This site on the colicin E3/pyocin S6 family cytotoxin from Actinomycetes posed a mixed chemical problem. Built largely from loops, it set hydrophobic side chains among charges and exposed backbone, so an antibody Fv had to cover nonpolar surface without stranding polar groups. Nothing was tested at the bench: all structures and outcomes were computed.

Target sequence: MVWSPIPEDCFLRNLRQIYKYGERRWVSEDGKRIYTWDGEHGGEVEVYDKRGRHLGVVHPFSRALIKPAVRGRSIDV

Starting Fv: VH: EVKLQESGPSLVKPSQTLSLTCSVTGDVDPEDPYSWIRQFPGNRLEYMGFVQEGGYAHYNPSLKSRISITRDTSKNQYYLDLNSVTTEDTAVYYCANTDGEYWGQGTTVTVSS VL: DIELTQSPATLSVTPGNSVSISCRASQSVQYSGTVNMLFWYQQKSHESPRLLIKYANQLESGIPSRFSGSGSGTDFTLSINSVETEDLAVYFCQQSDRPPVTFGGGTKLEIK

Predicted starting complex, target first:
């Protein structure tokens, strides 16, 4: 499995990065969204709400929602 | 539901700066990126660029030395500045959310002496 | 830049017949092997573009089911089954997989 790096044009590169529970995360300006980068399978930007509930996968350039939320998927906040 | 409205001058002289405003009303998500697109005579569409939260913008390279796209989140307004215009910049200018779900009505800008 | 080539440039159809419009990308617009960042718009005279199809094949809410999209990677098709007179418009494809976002040159659908 090849781990994909964050693309040069990825919107995450312009967001505030934090580190929490041993994981790199990015936070939206209004604090309502948490993003993570999953380098597996060509690279995916996972989106969570401020309570850690999964909201889906977004495109790294356009931010368009490309996969819907997965039921029960969350991260610790 | 979101509504978009372009405003600004309809006539601009060559070498001047074209400045347009997109006003967004309704159930606005401040994280949504917004785009400027123009349509030339003959129907050709050109994506000019978009601005995302935090004010970061992405521009079409064909325009990058002349274009600025900015936002005022408190007013839900998005701005296009295009410097040093020529008659080739005559077009209908649209704003839209980047997903393309909502478009303004468009504003016709003519660049002429 | 990813160039999108549409064909044909113009077509004429009798209402009730079906048509297909092609969009070919100069390189793949499929993100990570799974999602095609390819969109179809309809633009009627004196109107803004209207989103018809998202992600190559997902019908936008409120769009009649006679519209459909297919294809993957570099080759895409917009299909209109049983064309109606109100479908008179120019149709555009657009990609957003790689900057800059680009549009196809358009296909004008005329009603006989």
């Amino acid at each position: 499995m090849v781990w994909s790096p964050i693309p040069e044009d990825c919107f995450l590169r312009n967001l505030r990065q934090i580190y929490k529970y041993g994981e790199r995360r990015w936070v939206s300006e209004d604090g309502k969204r948490i993003y993570t980068w999953d380098g597996e399978h060509g690279g995916e930007v996972e989106v969570y709400d401020k309570r850690g509930r999964h909201l889906g996968v977004v495109h790294p350039f356009s931010r368009a929602l490309i996969k819907p939320a997965v039921r029960g998927r969350s991260i610790d906040v | 539901e979101v509504k978009l409205q372009e405003s600004g001058p309809s006539l601009v002289k060559p070498s001047q700066t074209l400045s347009l405003t997109c006003s967004v009303t309704g159930d606005v998500d401040p994280e949504d990126p917004y785009s400027w697109i123009r349509q030339f005579p003959g129907n050709r569409l050109e994506y000019m660029g978009f601005v995302q939260e935090g004010g970061y913008a992405h521009y079409n390279p064909s325009l990058k030395s002349r274009i600025s796209i900015t936002r005022d989140t408190s007013k839900n307004q998005y701005y296009l500045d295009l410097n040093s215009v020529t008659t080739e910049d005559t077009a209908v200018y649209y704003c839209a959310n980047t997903d393309g779900e909502y478009w303004g009505q468009g504003t016709t800008v003519t660049v002429s002496s | 830049d990813i160039e999108l080539t549409q064909s044909p440039a113009t077509l004429s159809v009798t209402p009730g017949n079906s048509v297909s419009i092609s969009c070919r990308a100069s390189q793949s617009v499929q993100y990570s092997g799974t999602v095609n960042m390819l969109f179809w718009y309809q633009q009627k005279s004196h109107e803004s573009p209207r989103l018809l199809i998202k992600y190559a094949n997902q019908l936008e809410s409120g769009i009649p089911s006679r519209f459909s999209g297919s294809g993957s990677g570099t080759d895409f098709t917009l299909s209109i089954n049983s064309v109606e007179t109100e479908d008179l418009a120019v149709y555009f494809c657009q990609q957003s997989d790689r900057p800059p976002v680009t549009f196809g040159g358009g296909t004008k659908l005329e009603i006989k």

H: and L: mark the antibody's heavy and light chains, each numbered sequentially; unprefixed residues belong to the target. Each variant was made from, and compared with, the best design so far, called the reference.

## Variant 1

Leucine in place of H:Pro33, with asparagine in place of both H:Gly54 and H:Tyr56, lowered predicted affinity. In the reference, the proline grazed Ser62, the glycine backbone hydrogen-bonded to Glu29, and the tyrosine lay against Asn14. The variant could not be placed reliably, leaving the cause unknown.

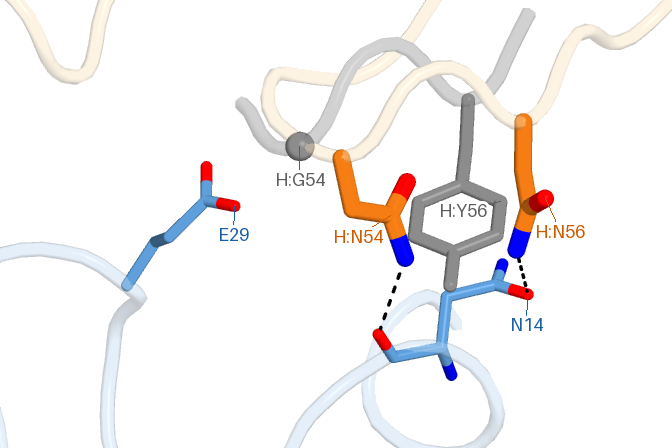
Asparagine in place of H:Gly54 and H:Tyr56 near Asn14 and Glu29, with old side chains gray, new ones orange and target residues blue. Here and below, any dashes link polar atoms that lie close in one sampled model; some don't hold up in repeat predictions, and the text doesn't count them.

## Variant 2

With serine in place of H:Gln52 and tyrosine in place of L:Asp97, the design ranked far lower. The glutamine had rested on Phe11, and the aspartate had hydrogen-bonded to His59. Lost packing or crowding was plausible, but no dependable structure emerged to check either.

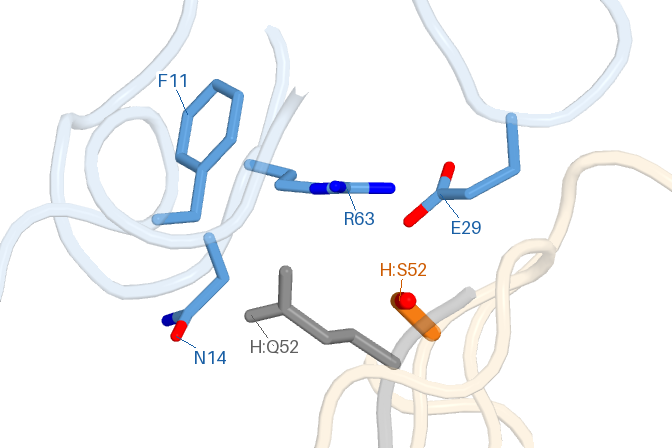
Serine in place of H:Gln52, with Phe11, Asn14, Glu29 and Arg63.

## Variant 3

Phenylalanine in place of H:Asp32 and asparagine in place of H:Gly54 left predicted affinity about level. Neither residue at H:32 engaged the target steadily. A hydrogen bond from H:Asn54 to the Asn14 backbone replaced glycine's bond to Glu29, while H:Glu31 lost its links to Ser28 and Arg33. Neither change was kept.

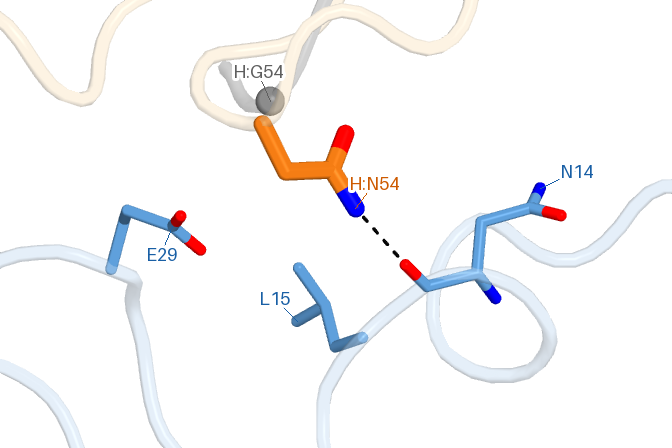
Asparagine in place of H:Gly54, with Asn14, Leu15 and Glu29.

## Variant 4

Leucine in place of both H:Pro33 and H:Gln52, plus asparagine in place of L:Asp97, gave a far better predicted binder. Where proline had only brushed Ser62, H:Leu33 packed against Arg63, whose long side chain offers nonpolar surface. H:Leu52 kept the Phe11 contact, probably suiting the ring better than a polar amide. L:Asn97 retained the His59 hydrogen bond and added another through its own backbone.

Elsewhere, H:Glu31 lost its Ser28 bond but bonded to Arg63 through its backbone, and framework H:Arg71 formed a salt bridge with Glu29. All three changes entered the reference, sharing the credit.

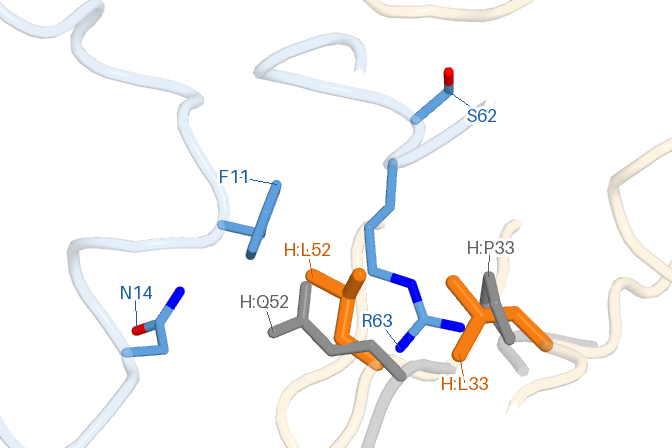
Leucine in place of H:Gln52 and H:Pro33, with Phe11, Asn14, Ser62 and Arg63.

## Variant 5

The calculation strongly disfavored threonine in place of H:Gly54 with lysine in place of H:Tyr56. Lysine still touched Asn14, but threonine merely leaned on Glu29, without glycine's backbone hydrogen bond. H:Glu53 left Leu15 and Ser28, and H:Glu31 lost a salt bridge to Arg63, suggesting that the heavy-chain loops had shifted.

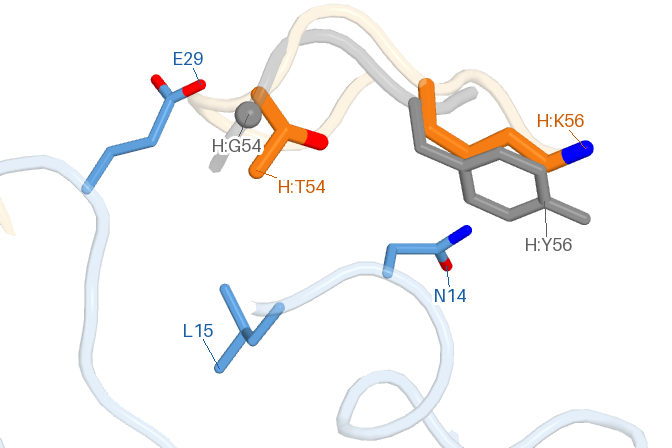
Threonine in place of H:Gly54 and lysine in place of H:Tyr56, with Asn14, Leu15 and Glu29.

## Variant 6

Leucine in place of L:Tyr31 and proline in place of L:Val35 ranked lower. Tyrosine had spanned His59, Pro60 and Ile66 while hydrogen-bonding to the Gly43 backbone; the shorter, nonpolar leucine reached only Pro60. Proline preserved valine's Ile66 contact, so losing the ring was the likelier cost, although H:Glu53 and L:Asn97 also lost hydrogen bonds.

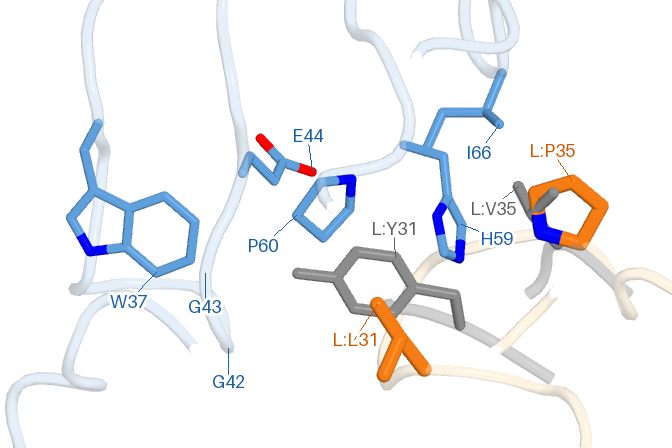
Leucine in place of L:Tyr31 and proline in place of L:Val35, with Gly43, His59, Pro60 and Ile66.

## Variant 7

Predicted affinity was lower with arginine in place of H:Tyr56, lysine in place of L:Tyr55 and phenylalanine in place of L:Ser96. Arginine added a hydrogen bond to Asn14, lysine kept the bond to the Leu65 backbone, and phenylalanine covered Phe61 and Ser62, which serine had hardly reached. However, H:Leu52 came off Phe11. That loss, or the cost of stripping water from new charges, may have outweighed the gains.

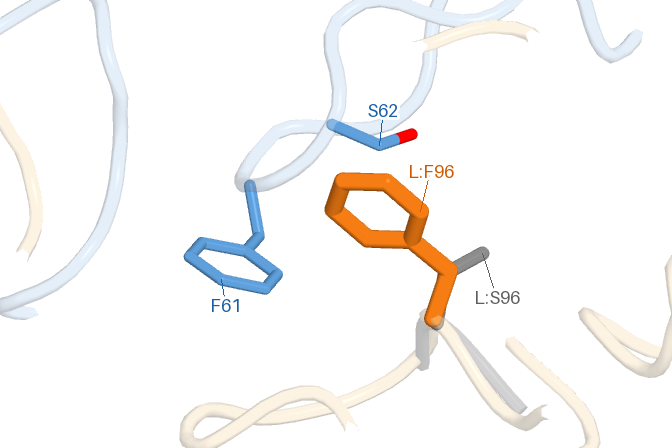
Phenylalanine in place of L:Ser96, with Phe61 and Ser62.

## Variant 8

Proline in place of H:Leu33 and asparagine in place of H:Tyr56 made a much poorer predicted binder. Asparagine stayed against Asn14, but proline scarcely reached Arg63, and H:Glu31 lost its backbone bond and salt bridge to that arginine. A looser hold on Arg63 seemed responsible, even though H:Leu52 now touched it.

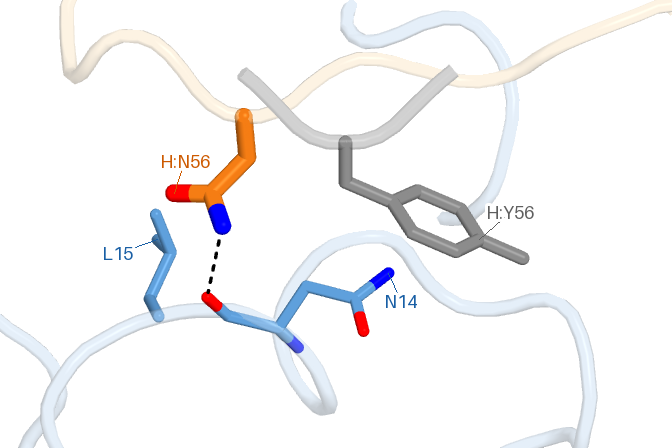
Asparagine in place of H:Tyr56, with Asn14 and Leu15.

## Variant 9

Threonine in place of H:Asp99 with isoleucine in place of L:Ser96 was computed to be favorable. Both old residues had only skimmed the target; now threonine packed against Ala64 and isoleucine against Ser62. L:Tyr55 also met Ala64, and H:Glu31 bonded to Tyr35. Closer, less polar packing apparently outweighed the hydrogen bonds to Glu29 lost by H:Glu53 and H:Gly54. This became the reference.

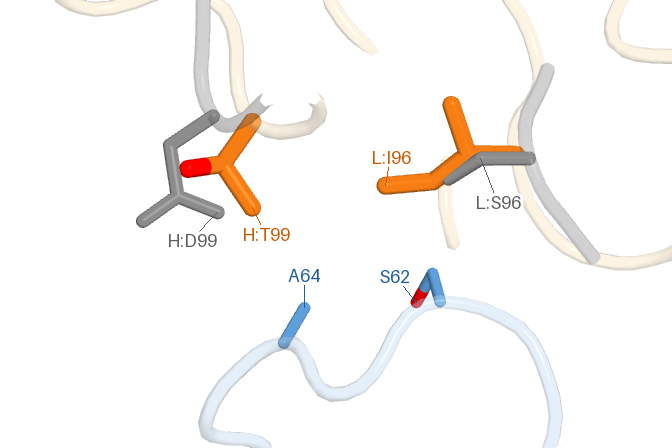
Isoleucine in place of L:Ser96 and threonine in place of H:Asp99, with Ser62 and Ala64.

## Variant 10

The ranking hardly moved with aspartate in place of L:Ser32 and phenylalanine in place of L:Tyr55. Their respective hydrogen bonds to the His41 and Leu65 backbones disappeared. Aspartate lay on Gly42, near the like-charged Glu44, while phenylalanine kept Ala64 and gained Ile66, perhaps compensating. The reference stood.

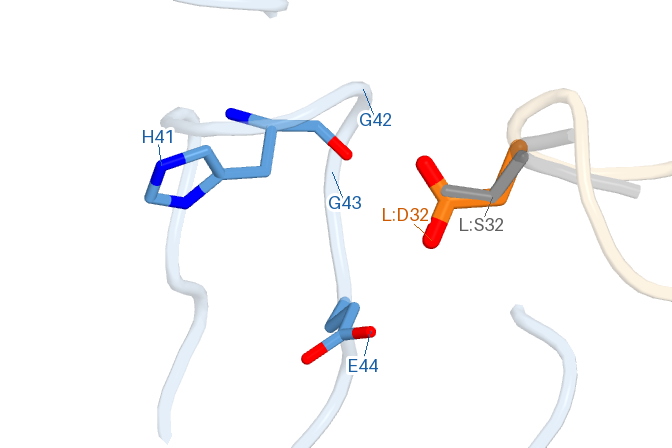
Aspartate in place of L:Ser32, with His41, Gly42, Gly43 and Glu44.

## Variant 11

Asparagine in place of H:Tyr56 and tyrosine in place of L:Ser32 gave higher predicted affinity. Asparagine added a hydrogen bond to the existing Asn14 contact, as paired amides readily can. Tyrosine traded serine's bond to the His41 backbone for packing on His41 and Gly42; glycine leaves backbone accessible to a flat ring. Both changes were carried forward. H:Asn56 had also appeared in two disfavored variants, so its accompanying changes probably mattered.

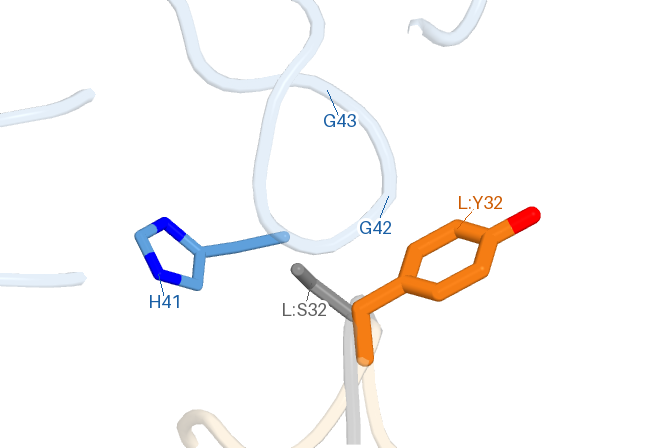
Tyrosine in place of L:Ser32, with His41, Gly42 and Gly43.

## Variant 12

Proline in place of H:Leu33 with isoleucine in place of H:Leu52 ranked far lower. Local contacts did not explain this: proline still met Arg63, and isoleucine still met Phe11 and Asn14. Farther away, H:Glu53 left Asn14 and the salt bridge from H:Arg71 to Glu29 broke, possibly because these more constrained residues reshaped the loops.

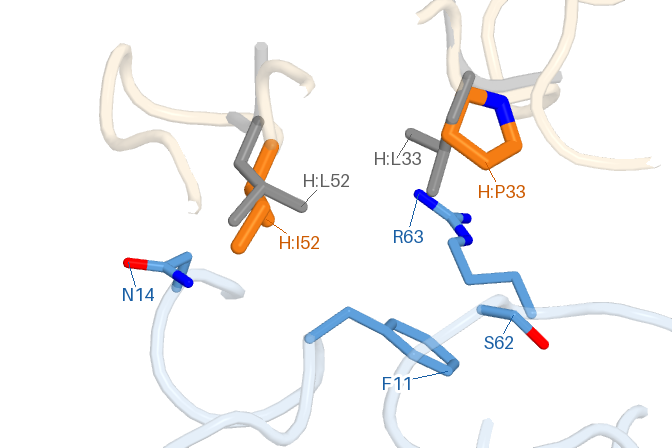
Isoleucine in place of H:Leu52 and proline in place of H:Leu33, with Phe11, Asn14 and Arg63.

## Variant 13

Arginine in place of H:Thr99, glycine in place of L:Thr34 and serine in place of L:Ile96 were together computed to be highly unfavorable. The old residues had packed against Ala64, Ile66 and Ser62, respectively. Arginine and glycine found no lasting partner, serine made only glancing contact, and L:Met37 lost Ile66. Uncovering this target loop probably explained the drop.

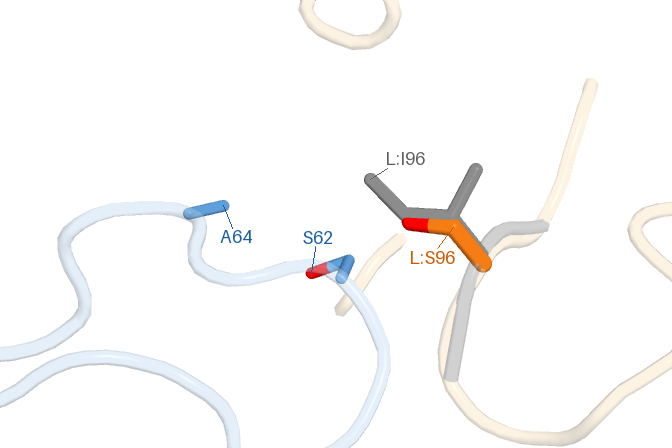
Serine in place of L:Ile96, with Ser62 and Ala64.

## Variant 14

Lysine in place of L:Tyr31 and histidine in place of L:Tyr32 produced a poorer predicted binder. Lysine held His59 and Pro60 but gave up Gly43 and Ile66. Histidine left His41, touched Gly42 and Glu44, and bonded to the Gly43 backbone, apparently too little to replace two broad rings.

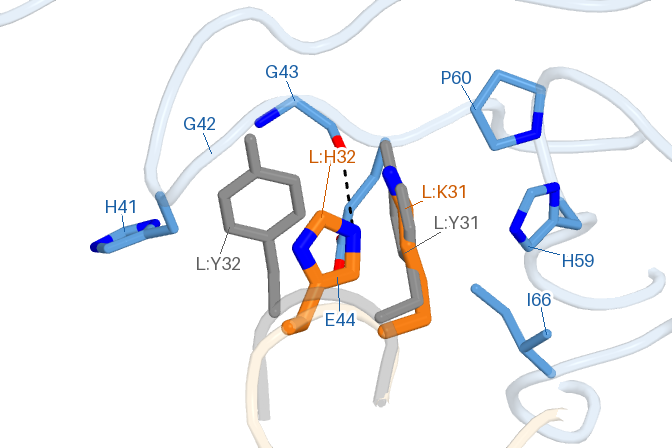
Lysine in place of L:Tyr31 and histidine in place of L:Tyr32, with His41, Gly43, His59 and Ile66.

## Variant 15

Glutamate in place of L:Met37 with methionine in place of L:Tyr55 was disfavored by the calculation. Glutamate stayed on His59 and hydrogen-bonded to it and Ser62, but lost Ile66. L:Met55 forfeited the Leu65 backbone bond and made only faint contact. The new bonds may not have repaid these losses and the burial of a charge.

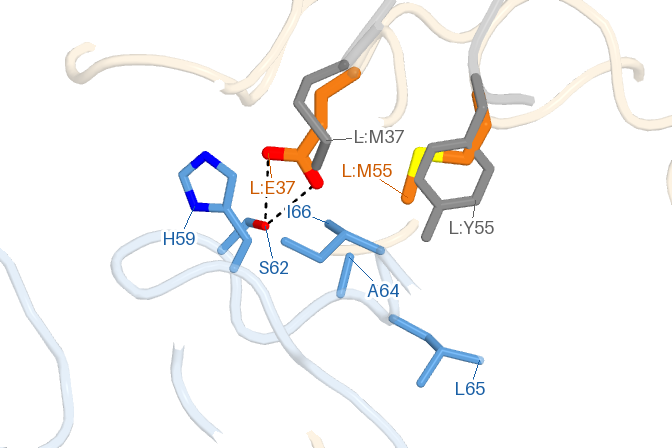
Glutamate in place of L:Met37 and methionine in place of L:Tyr55, with His59, Ser62, Leu65 and Ile66.

## What the predictions favored

Variant 11 was the best overall, a far better predicted binder than the start. It carried H:Leu33, H:Leu52, H:Asn56, H:Thr99, L:Tyr32, L:Ile96 and L:Asn97.

Final Fv: VH: EVKLQESGPSLVKPSQTLSLTCSVTGDVDPEDLYSWIRQFPGNRLEYMGFVLEGGNAHYNPSLKSRISITRDTSKNQYYLDLNSVTTEDTAVYYCANTTGEYWGQGTTVTVSS VL: DIELTQSPATLSVTPGNSVSISCRASQSVQYYGTVNMLFWYQQKSHESPRLLIKYANQLESGIPSRFSGSGSGTDFTLSINSVETEDLAVYFCQQINRPPVTFGGGTKLEIK

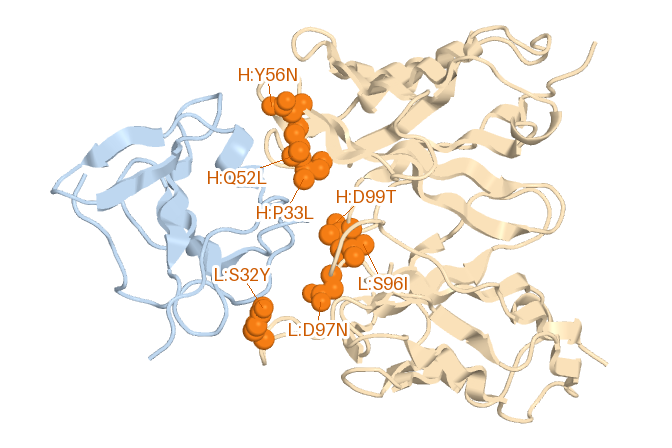
The final complex, with the target pale blue, the binder pale orange and side chains differing from the start as orange spheres.

Because changes came in groups, individual preferences remained inferences. The predictions favored close, mostly uncharged packing from His59 to Ile66: leucine at H:33 against Arg63, isoleucine at L:96 against Ser62, and threonine at H:99 against Ala64. H:Phe50, H:His58, L:Pro99 and L:Val101 surrounded Phe61, while L:Thr34, L:Val35 and L:Met37 covered Ile66. On the flanks, the calculation preferred leucine at H:52 for Phe11 and tyrosines at L:31 and L:32 for the loop from His41 to Gly43.

Favored polar groups had definite partners: H:Asn56 with Asn14, L:Asn97 with His59, H:Glu31 and H:Glu53 with Arg63, and H:Arg71 with Glu29. An aromatic ring suited L:55. The predictions argued against proline at H:33, threonine at H:54, smaller side chains at L:34 and L:96, and new charges at H:56, L:31, L:37 or L:55.